# A nanobody against a DUF1488 protein from Ancylobacter

The binder covers a largely helical surface of a DUF1488 domain-containing protein from Ancylobacter. The patch includes a helix rich in leucine and alanine, a more polar edge where another helix runs into a loop, and the stretch leading into the C-terminal tail.

Target sequence: MTLHHSAKPPEDINDRKAIRFFFRGDEDIVECLVGWDALERLENSPLDSRADRMARFEQHRLLIEAAALRKMEKASTDERPLTLDAQDVLEGPVA

Starting nanobody (VHH), 118 residues: QGQLVESGGGLVQPGGSLRLSCADAGDPSTYLLMAWYRQAPGKERELVARITSQGFPNYADFVKGRFTISRDNAKSTLYLQMNSLKPEDTAMYYCARLDSSGGYEWYWGQGTRVTVSA

Modelled complex:
């Protein structure tokens, strides 16, 4: 099993205040949204432009994709798009 | 899988300082997130601080600027500088990492004990 970027590029969706991205899971391509607030919390600094939001997303993409995988497995949900907030992305291990 | 080994714990007076270290023999190119957790007797393990592979830290609210998480240039050693220690900081402190290899699982160290006592 390998987590990959999909053929569709990530897109900053202004009215959702999130970046939409796609990744290949075990059986299908998963549509995801990661909130702008989550991106800001990754570096504890604000983001004021699309270019800065996209750059921060790309720098942390593997971590964001790991969070998406964990949320899919925990929630057992078919809901799409899969929405990730700051808590989802920064979730630590369970003891 | 690599082994995480913590050190630097000990007995210290309130207001004192300690620097915890976590040595890791793993391949740092696969690390996504590293963290310090602590567990006091009879309590659940709780996050103290985390740092991304890009070097961006986050802290639990109880830290209130007293602790600093950092990594060295080779990203093979994780540190926790602990200042202004209080008796409630008494706990076993654990190092942990999230790795892109091995199915996005967390790996844990064995812990180092910190005792803050007058």
């Amino acid at each position: 099993m390998t987590l990959h970027h999909s053929a569709k590029p990530p897109e900053d969706i202004n009215d959702r205040k999130a970046i939409r991205f796609f990744f290949r899971g075990d059986e299908d391509i998963v549509e995801c949204l990661v909130g702008w607030d989550a991106l800001e919390r990754l570096e504890n600094s604000p983001l004021d432009s699309r270019a800065d939001r996209m750059a921060r997303f790309e720098q942390h993409r593997l971590l964001i994709e790991a969070a998406a995988l964990r949320k899919m497995e925990k929630a057992s949900t078919d809901e799409r798009p899969l929405t990730l907030d700051a808590q989802d992305v920064l979730e630590g291990p369970v003891a | 899988q690599g082994q995480l080994v913590e050190s630097g714990g000990g007995l210290v007076q309130p207001g004192g300082s300690l620097r915890l270290s976590c040595a890791d023999a793993g391949d740092p190119s696969t690390y996504l997130l590293m963290a310090w957790y602590r567990q006091a007797p009879g309590k659940e393990r709780e996050l103290v601080a985390r740092i991304t592979s890009q070097g961006f830290p986050n802290y639990a609210d109880f830290v209130k600027g007293r602790f600093t998480i950092s990594r060295d240039n080779a990203k093979s050693t994780l540190y926790l500088q602990m200042n202004s220690l209080k008796p409630e900081d008494t706990a076993m402190y654990y190092c942990a990492r999230l790795d892109s290899s091995g199915g996005y699982e967390w790996y844990w160290g064995q812990g180092t004990r910190v005792t803050v006592s007058a």

Residues are numbered sequentially along each chain, not by an antibody scheme. Every structure and every effect on binding described here is a computed prediction, not a measurement. Each variant is made from the best design so far, called the reference, and compared with it.

## The CDR loops and the target's helices

Q: What does p.Phe56Tyr do in CDR2?

A: The calculation rates it about level with the starting design, which remains the reference. The binder's Phe56 rests against target Glu43 and His60, and tyrosine keeps both partners. In this background the added hydroxyl appears to be accommodated without making a hydrogen bond to the target.

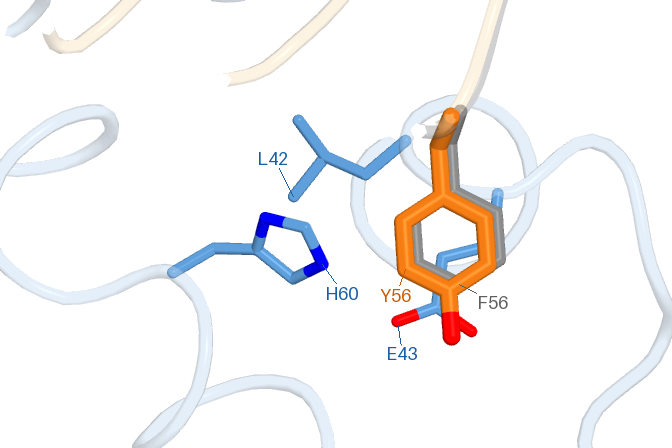
The p.Phe56Tyr site, with the old side chain in gray, the new one in orange, and target Leu42, Glu43 and His60 in blue. Dashes in these pictures mark polar contacts in a single prediction; the text counts only contacts that most of the models share.

Q: How does p.Tyr104His fare in CDR3?

A: It is neither favored nor disfavored, so the reference stays. The binder's Tyr104 lies against Ala66 and Leu69 on the target's leucine-rich helix, while histidine keeps only Leu69. A smaller, more polar ring seems to serve about as well as tyrosine.

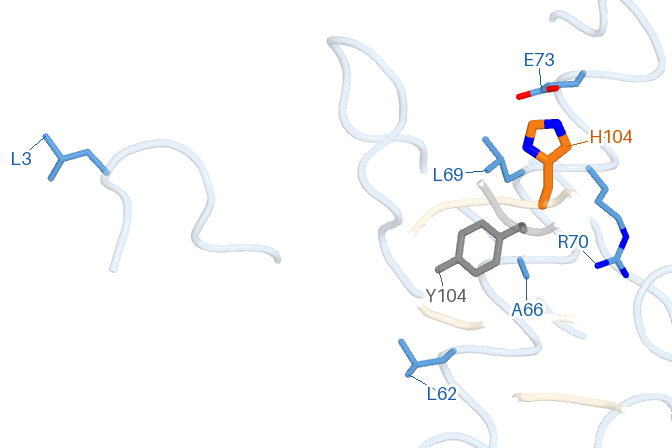
The p.Tyr104His site, with target residues including Leu62, Ala66 and Leu69.

Q: What follows from p.Pro28Thr in CDR1?

A: This variant is favored by the calculation and becomes the reference. Neither proline nor threonine at binder position 28 makes lasting contact with the target, but elsewhere the binder's Tyr104 gains a hydrogen bond to target Glu65. Proline restricts the backbone, so replacing it may let the loops settle differently, an indirect effect that the contacts cannot confirm.

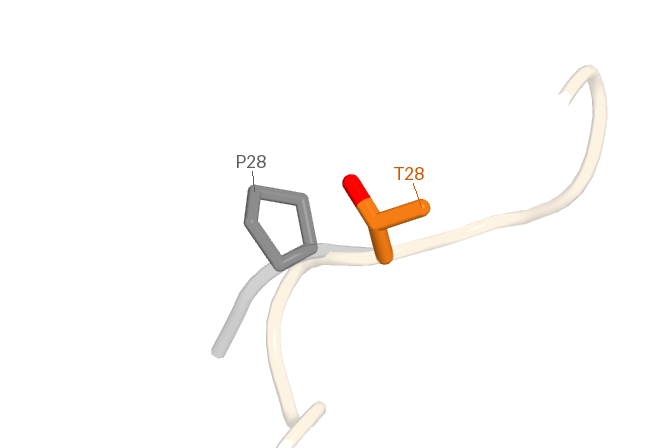
The p.Pro28Thr site, with no target residue near enough to be drawn.

Q: What happens with p.Arg50Phe in CDR2?

A: The calculation strongly disfavors it, and arginine is kept. In the reference, the binder's Arg50 lies against target Leu90, just before the tail. With phenylalanine, the nanobody cannot be placed reliably on the target, so there are no new contacts to read. A rigid ring may fit poorly in a space occupied by a long, flexible, charged side chain.

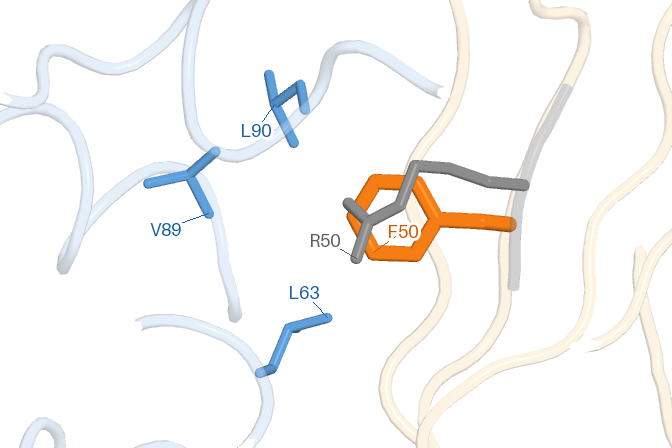
The p.Arg50Phe site beside target Leu63, Val89 and Leu90.

Q: What is the effect of p.Thr30Asn in CDR1?

A: The result is essentially unchanged, and the mutation is not carried forward. Binder position 30 has no steady target partner with either side chain. Elsewhere, binder Leu33 gains contact with target Leu63 while binder Tyr37 loses contact with target Pro93, shifts that may offset each other.

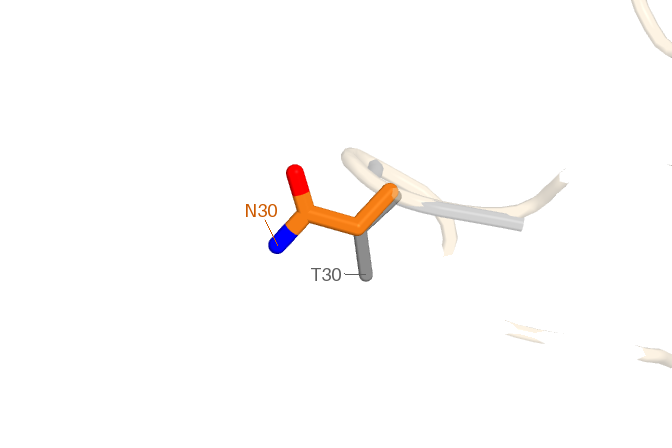
The p.Thr30Asn site, with no target residue close enough to show.

Q: How does p.Phe56Tyr fare with Thr28 in the binder?

A: Here it is strongly disfavored by the calculation, and Phe56 stays. Phenylalanine still meets target Glu43 and His60 in the reference, but the tyrosine variant has no dependable predicted arrangement. The same mutation is neutral in the starting design, and the contacts do not explain the difference. Tolerance in one background evidently need not carry over to another.

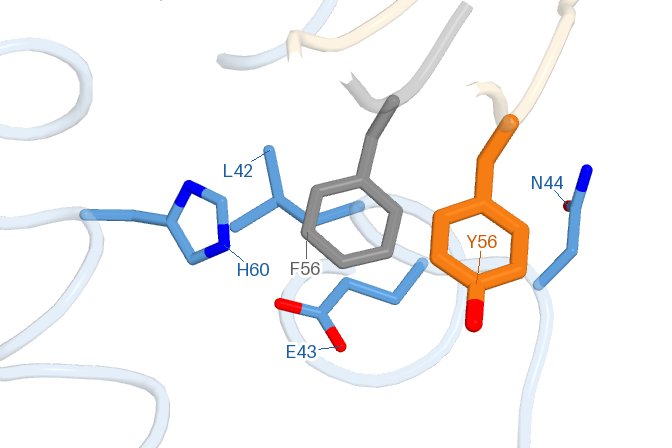
The p.Phe56Tyr site with target Leu42, Glu43, Asn44 and His60.

Q: What does p.Tyr104Phe do in CDR3?

A: The calculation favors it, and it joins Thr28 in the new reference. The binder's Tyr104 contacts target Leu62, Ala66 and Leu69 and hydrogen-bonds to Glu65. Phenylalanine gives up that bond and sits against target Leu3, Glu65, Ala66 and Leu69. A hydroxyl is costly to remove from water, so a plain ring may suit this mostly nonpolar patch better, even at the price of a hydrogen bond.

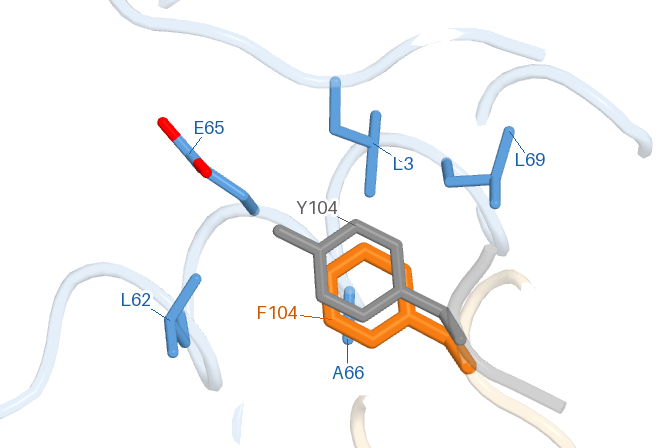
The p.Tyr104Phe site among target Leu3, Leu62, Glu65, Ala66 and Leu69.

## CDR2, the polar edge and the base of the tail

Q: What comes of p.Phe56Val?

A: It is heavily disfavored, leaving the reference as it is. The binder's Phe56 spans target Glu43 and His60, whereas with valine the position of the whole nanobody becomes uncertain. A short, branched side chain probably cannot replace the ring's reach and flat face. The mixed results with tyrosine suggest that a ring alone is not always enough, either.

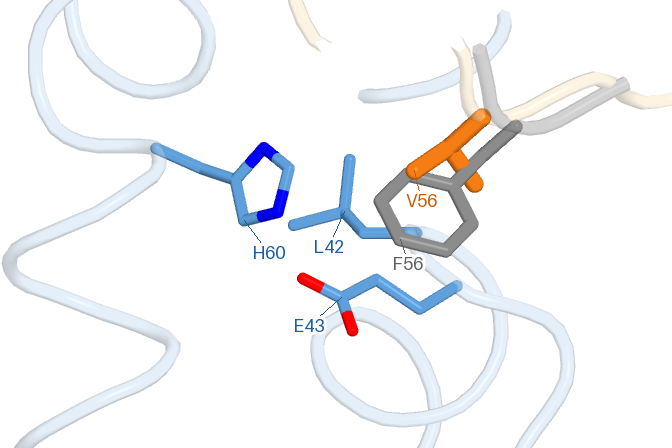
The p.Phe56Val site next to target Leu42, Glu43 and His60.

Q: How does the design respond to p.Pro57Ile?

A: This variant is strongly favored by the calculation and takes over as the reference. Binder position 57 hydrogen-bonds to target Asn44 through its backbone both before and after, and the new contact appears elsewhere, between binder Phe104 and target Leu62. Removing the proline ring may relax CDR2 and improve how the nanobody sits, though the contacts alone do not account for so large a change.

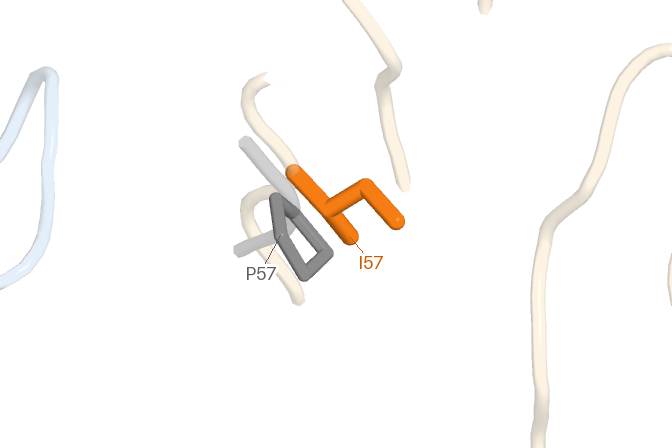
The p.Pro57Ile site, with no target residue close enough to be drawn.

Q: What does p.Arg50Leu do?

A: The calculation disfavors it by a wide margin, and the reference stands. The binder's Arg50 now hydrogen-bonds to the backbone of target Val89 and Leu90 as well as resting against Leu90. The leucine variant yields no trustworthy complex. Backbone carbonyls at the end of a helix are good partners for arginine, and leucine's inability to donate hydrogen bonds to them is a plausible cause.

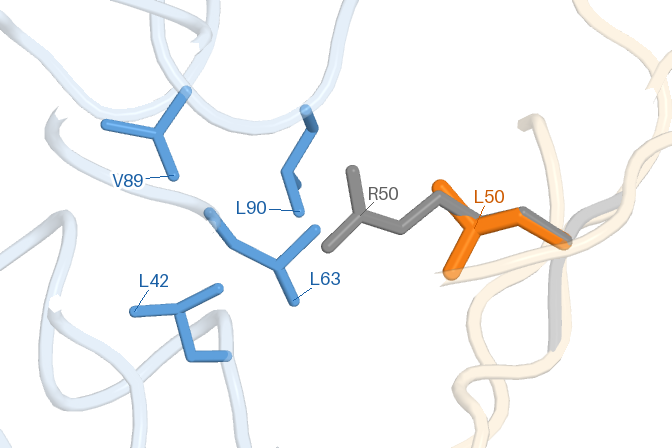
The p.Arg50Leu variant laid onto the earlier design's pose, with target Leu42, Leu63, Val89 and Leu90.

Q: What about p.Arg50Glu?

A: It is strongly disfavored and is not kept. Where the binder's Arg50 engages the backbone of target Val89 and Leu90, glutamate leaves the binding mode unresolved. Its negatively charged group accepts hydrogen bonds, as the target's carbonyls do, so polarity alone appears to be no substitute for arginine.

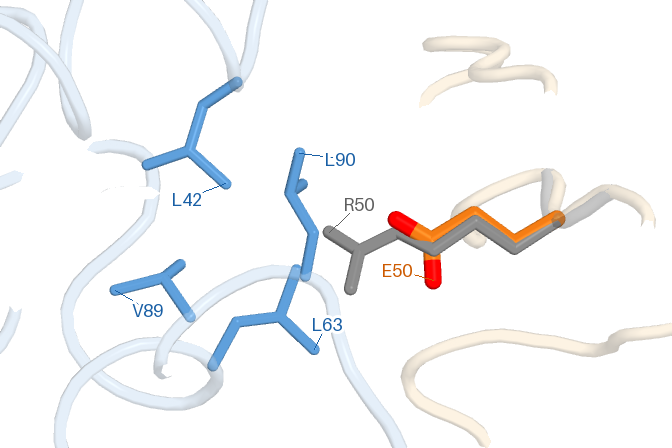
The p.Arg50Glu variant overlaid on the earlier design's pose, near target Leu42, Leu63, Val89 and Leu90.

## The leucine-rich helix and its surroundings

Q: How does p.Phe104Val fare in CDR3?

A: The variant is sharply disfavored by the calculation, so Phe104 remains. In the current reference this binder ring covers target Leu62, Glu65 and Ala66, while valine reaches only Ala66. Valine is nonpolar, but it seems too short to cover this stretch of helix.

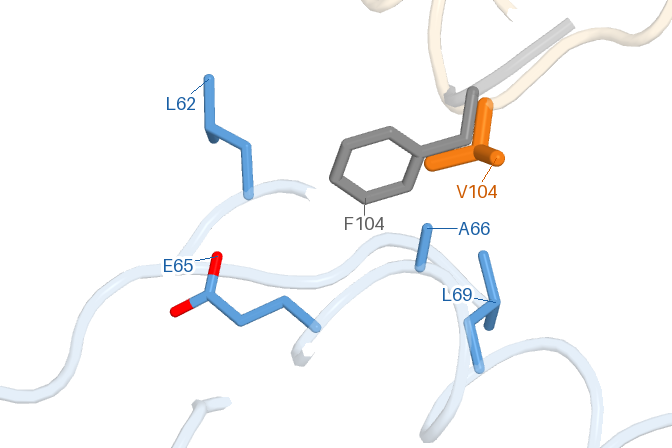
The p.Phe104Val site facing target Leu62, Glu65, Ala66 and Leu69.

Q: What is the effect of p.Leu33Trp in CDR1?

A: The calculation strongly disfavors it, and Leu33 is retained. Tryptophan keeps leucine's contact with target Leu63 and adds Gly92. However, binder Leu32 loses contact with target Leu63, and binder Arg50 loses its hydrogen bond to the backbone of target Leu90. The bulky ring probably gains its extra reach by disturbing its neighbors' interactions.

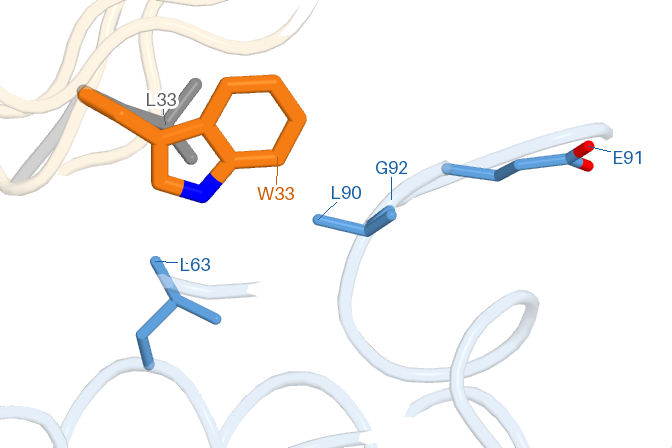
The p.Leu33Trp site with target Leu63, Leu90, Glu91 and Gly92.

Q: What happens with p.Asn58Leu in CDR2?

A: It is heavily disfavored, and the reference is unchanged. The binder's Asn58 hydrogen-bonds to the backbone of target Arg41 and touches Leu90, linking the polar edge to the base of the tail. With leucine, the prediction settles on no reliable placement. The side chains are similar in size, which points to loss of the amide as the likely problem.

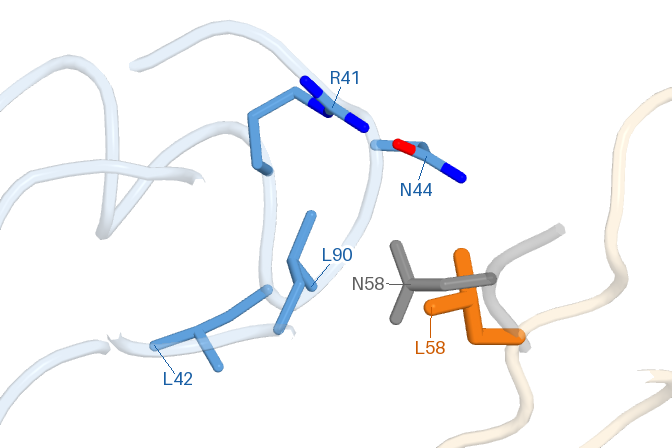
The p.Asn58Leu site near target Arg41, Leu42, Asn44 and Leu90.

Q: What follows from p.Arg50Ile in CDR2?

A: This mutation is strongly disfavored by the calculation and is set aside. Isoleucine cannot reproduce the hydrogen bonds from binder Arg50 to the backbone of target Val89 and Leu90, and the modelled complex is too uncertain to interpret. Together with phenylalanine, leucine and glutamate, it suggests that the site depends on arginine's combination of length, positive charge and hydrogen-bond donors.

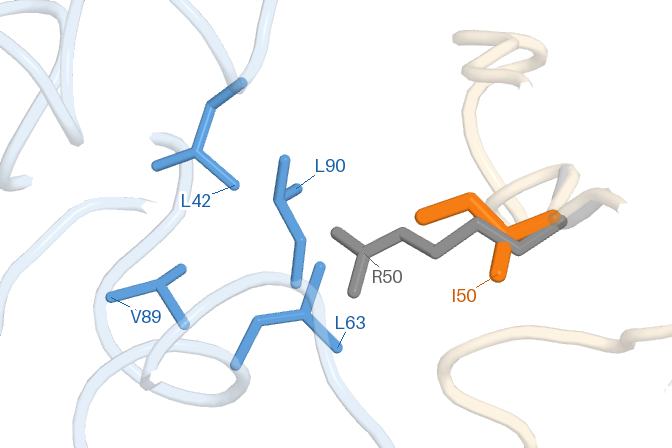
The p.Arg50Ile variant placed on the earlier design's pose, with target Leu42, Leu63, Val89 and Leu90.

Q: What does p.Ser100Tyr do in CDR3?

A: The calculation has no clear preference, so serine stays. The binder's Ser100 only grazes target Leu62, while tyrosine makes fuller contact with it. Added contact at this position does not translate into a predicted gain in binding.

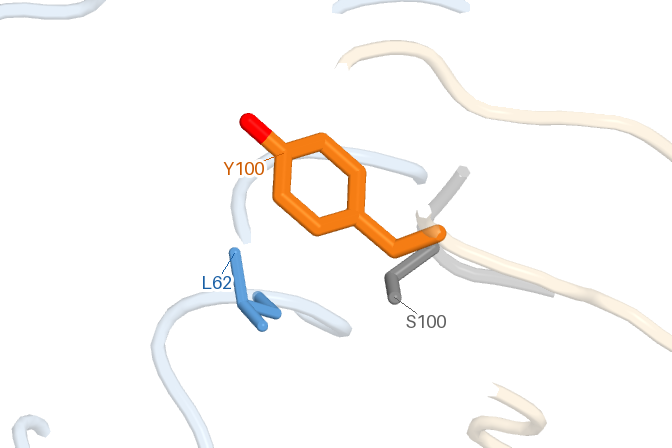
The p.Ser100Tyr site beside target Leu62.

Q: How does the design respond to p.Phe104Trp in CDR3?

A: It is disfavored by a large margin, and the reference keeps Phe104. Phenylalanine contacts target Leu62, Glu65 and Ala66, whereas tryptophan holds Glu65 and Ala66 but trades Leu62 for Leu69. That trade alone is a weak explanation, since phenylalanine is first favored without a Leu62 contact. The fused rings may simply be too large to sit well here.

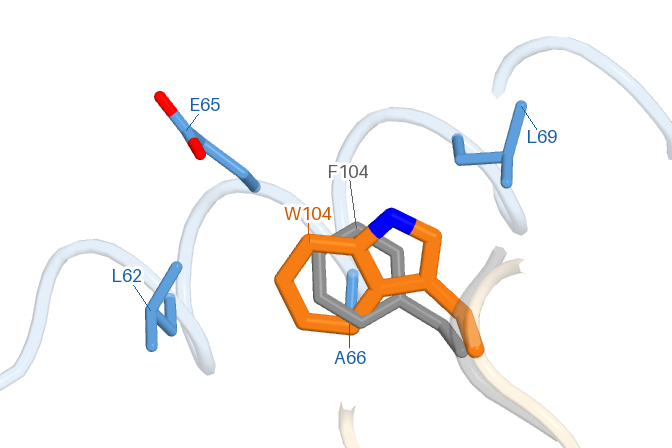
The p.Phe104Trp site against target Leu62, Glu65, Ala66 and Leu69.

## The whole interface

The best design is p.Pro28Thr/p.Pro57Ile/p.Tyr104Phe, which the calculation strongly favors over the starting nanobody. Its interface is predicted with confidence.

Final sequence: QGQLVESGGGLVQPGGSLRLSCADAGDTSTYLLMAWYRQAPGKERELVARITSQGFINYADFVKGRFTISRDNAKSTLYLQMNSLKPEDTAMYYCARLDSSGGFEWYWGQGTRVTVSA

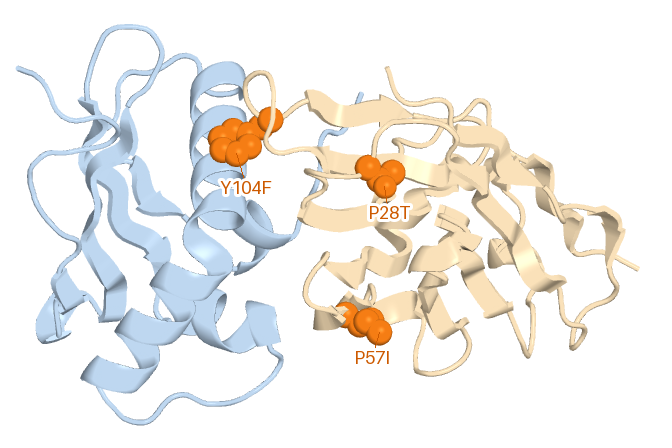
The whole final complex, with the target in pale blue, the binder in pale orange and the side chains that differ from the start as orange spheres.

The predictions favor a binder anchored through CDR2. They prefer arginine at position 50 to reach the backbone of target Val89 and Leu90, phenylalanine at 56 against target Glu43 and His60, and asparagine at 58 to hydrogen-bond to the backbone of target Arg41. They also prefer isoleucine at 57 and threonine at 28 to the original prolines, probably for reasons of loop shape.

Along the target's leucine-rich helix, binder position 104 does best with a single nonpolar aromatic ring, and position 33 does better with leucine than with tryptophan. The binder's Tyr37, Glu44, Arg45, Trp106 and Trp108 meet the target's tail from Gly92 to Ala95, although no variant tests their importance.

The changes to avoid, on these predictions, are nonpolar or acidic replacements for binder Arg50, leucine in place of the amide at 58, valine at 56 or 104, and tryptophan at 33 or 104. Tyrosine at 56 is a risk that depends on the background. Overall, the calculation favors hydrogen-bond donors facing the target's exposed backbone and nonpolar side chains sized to fit its helices.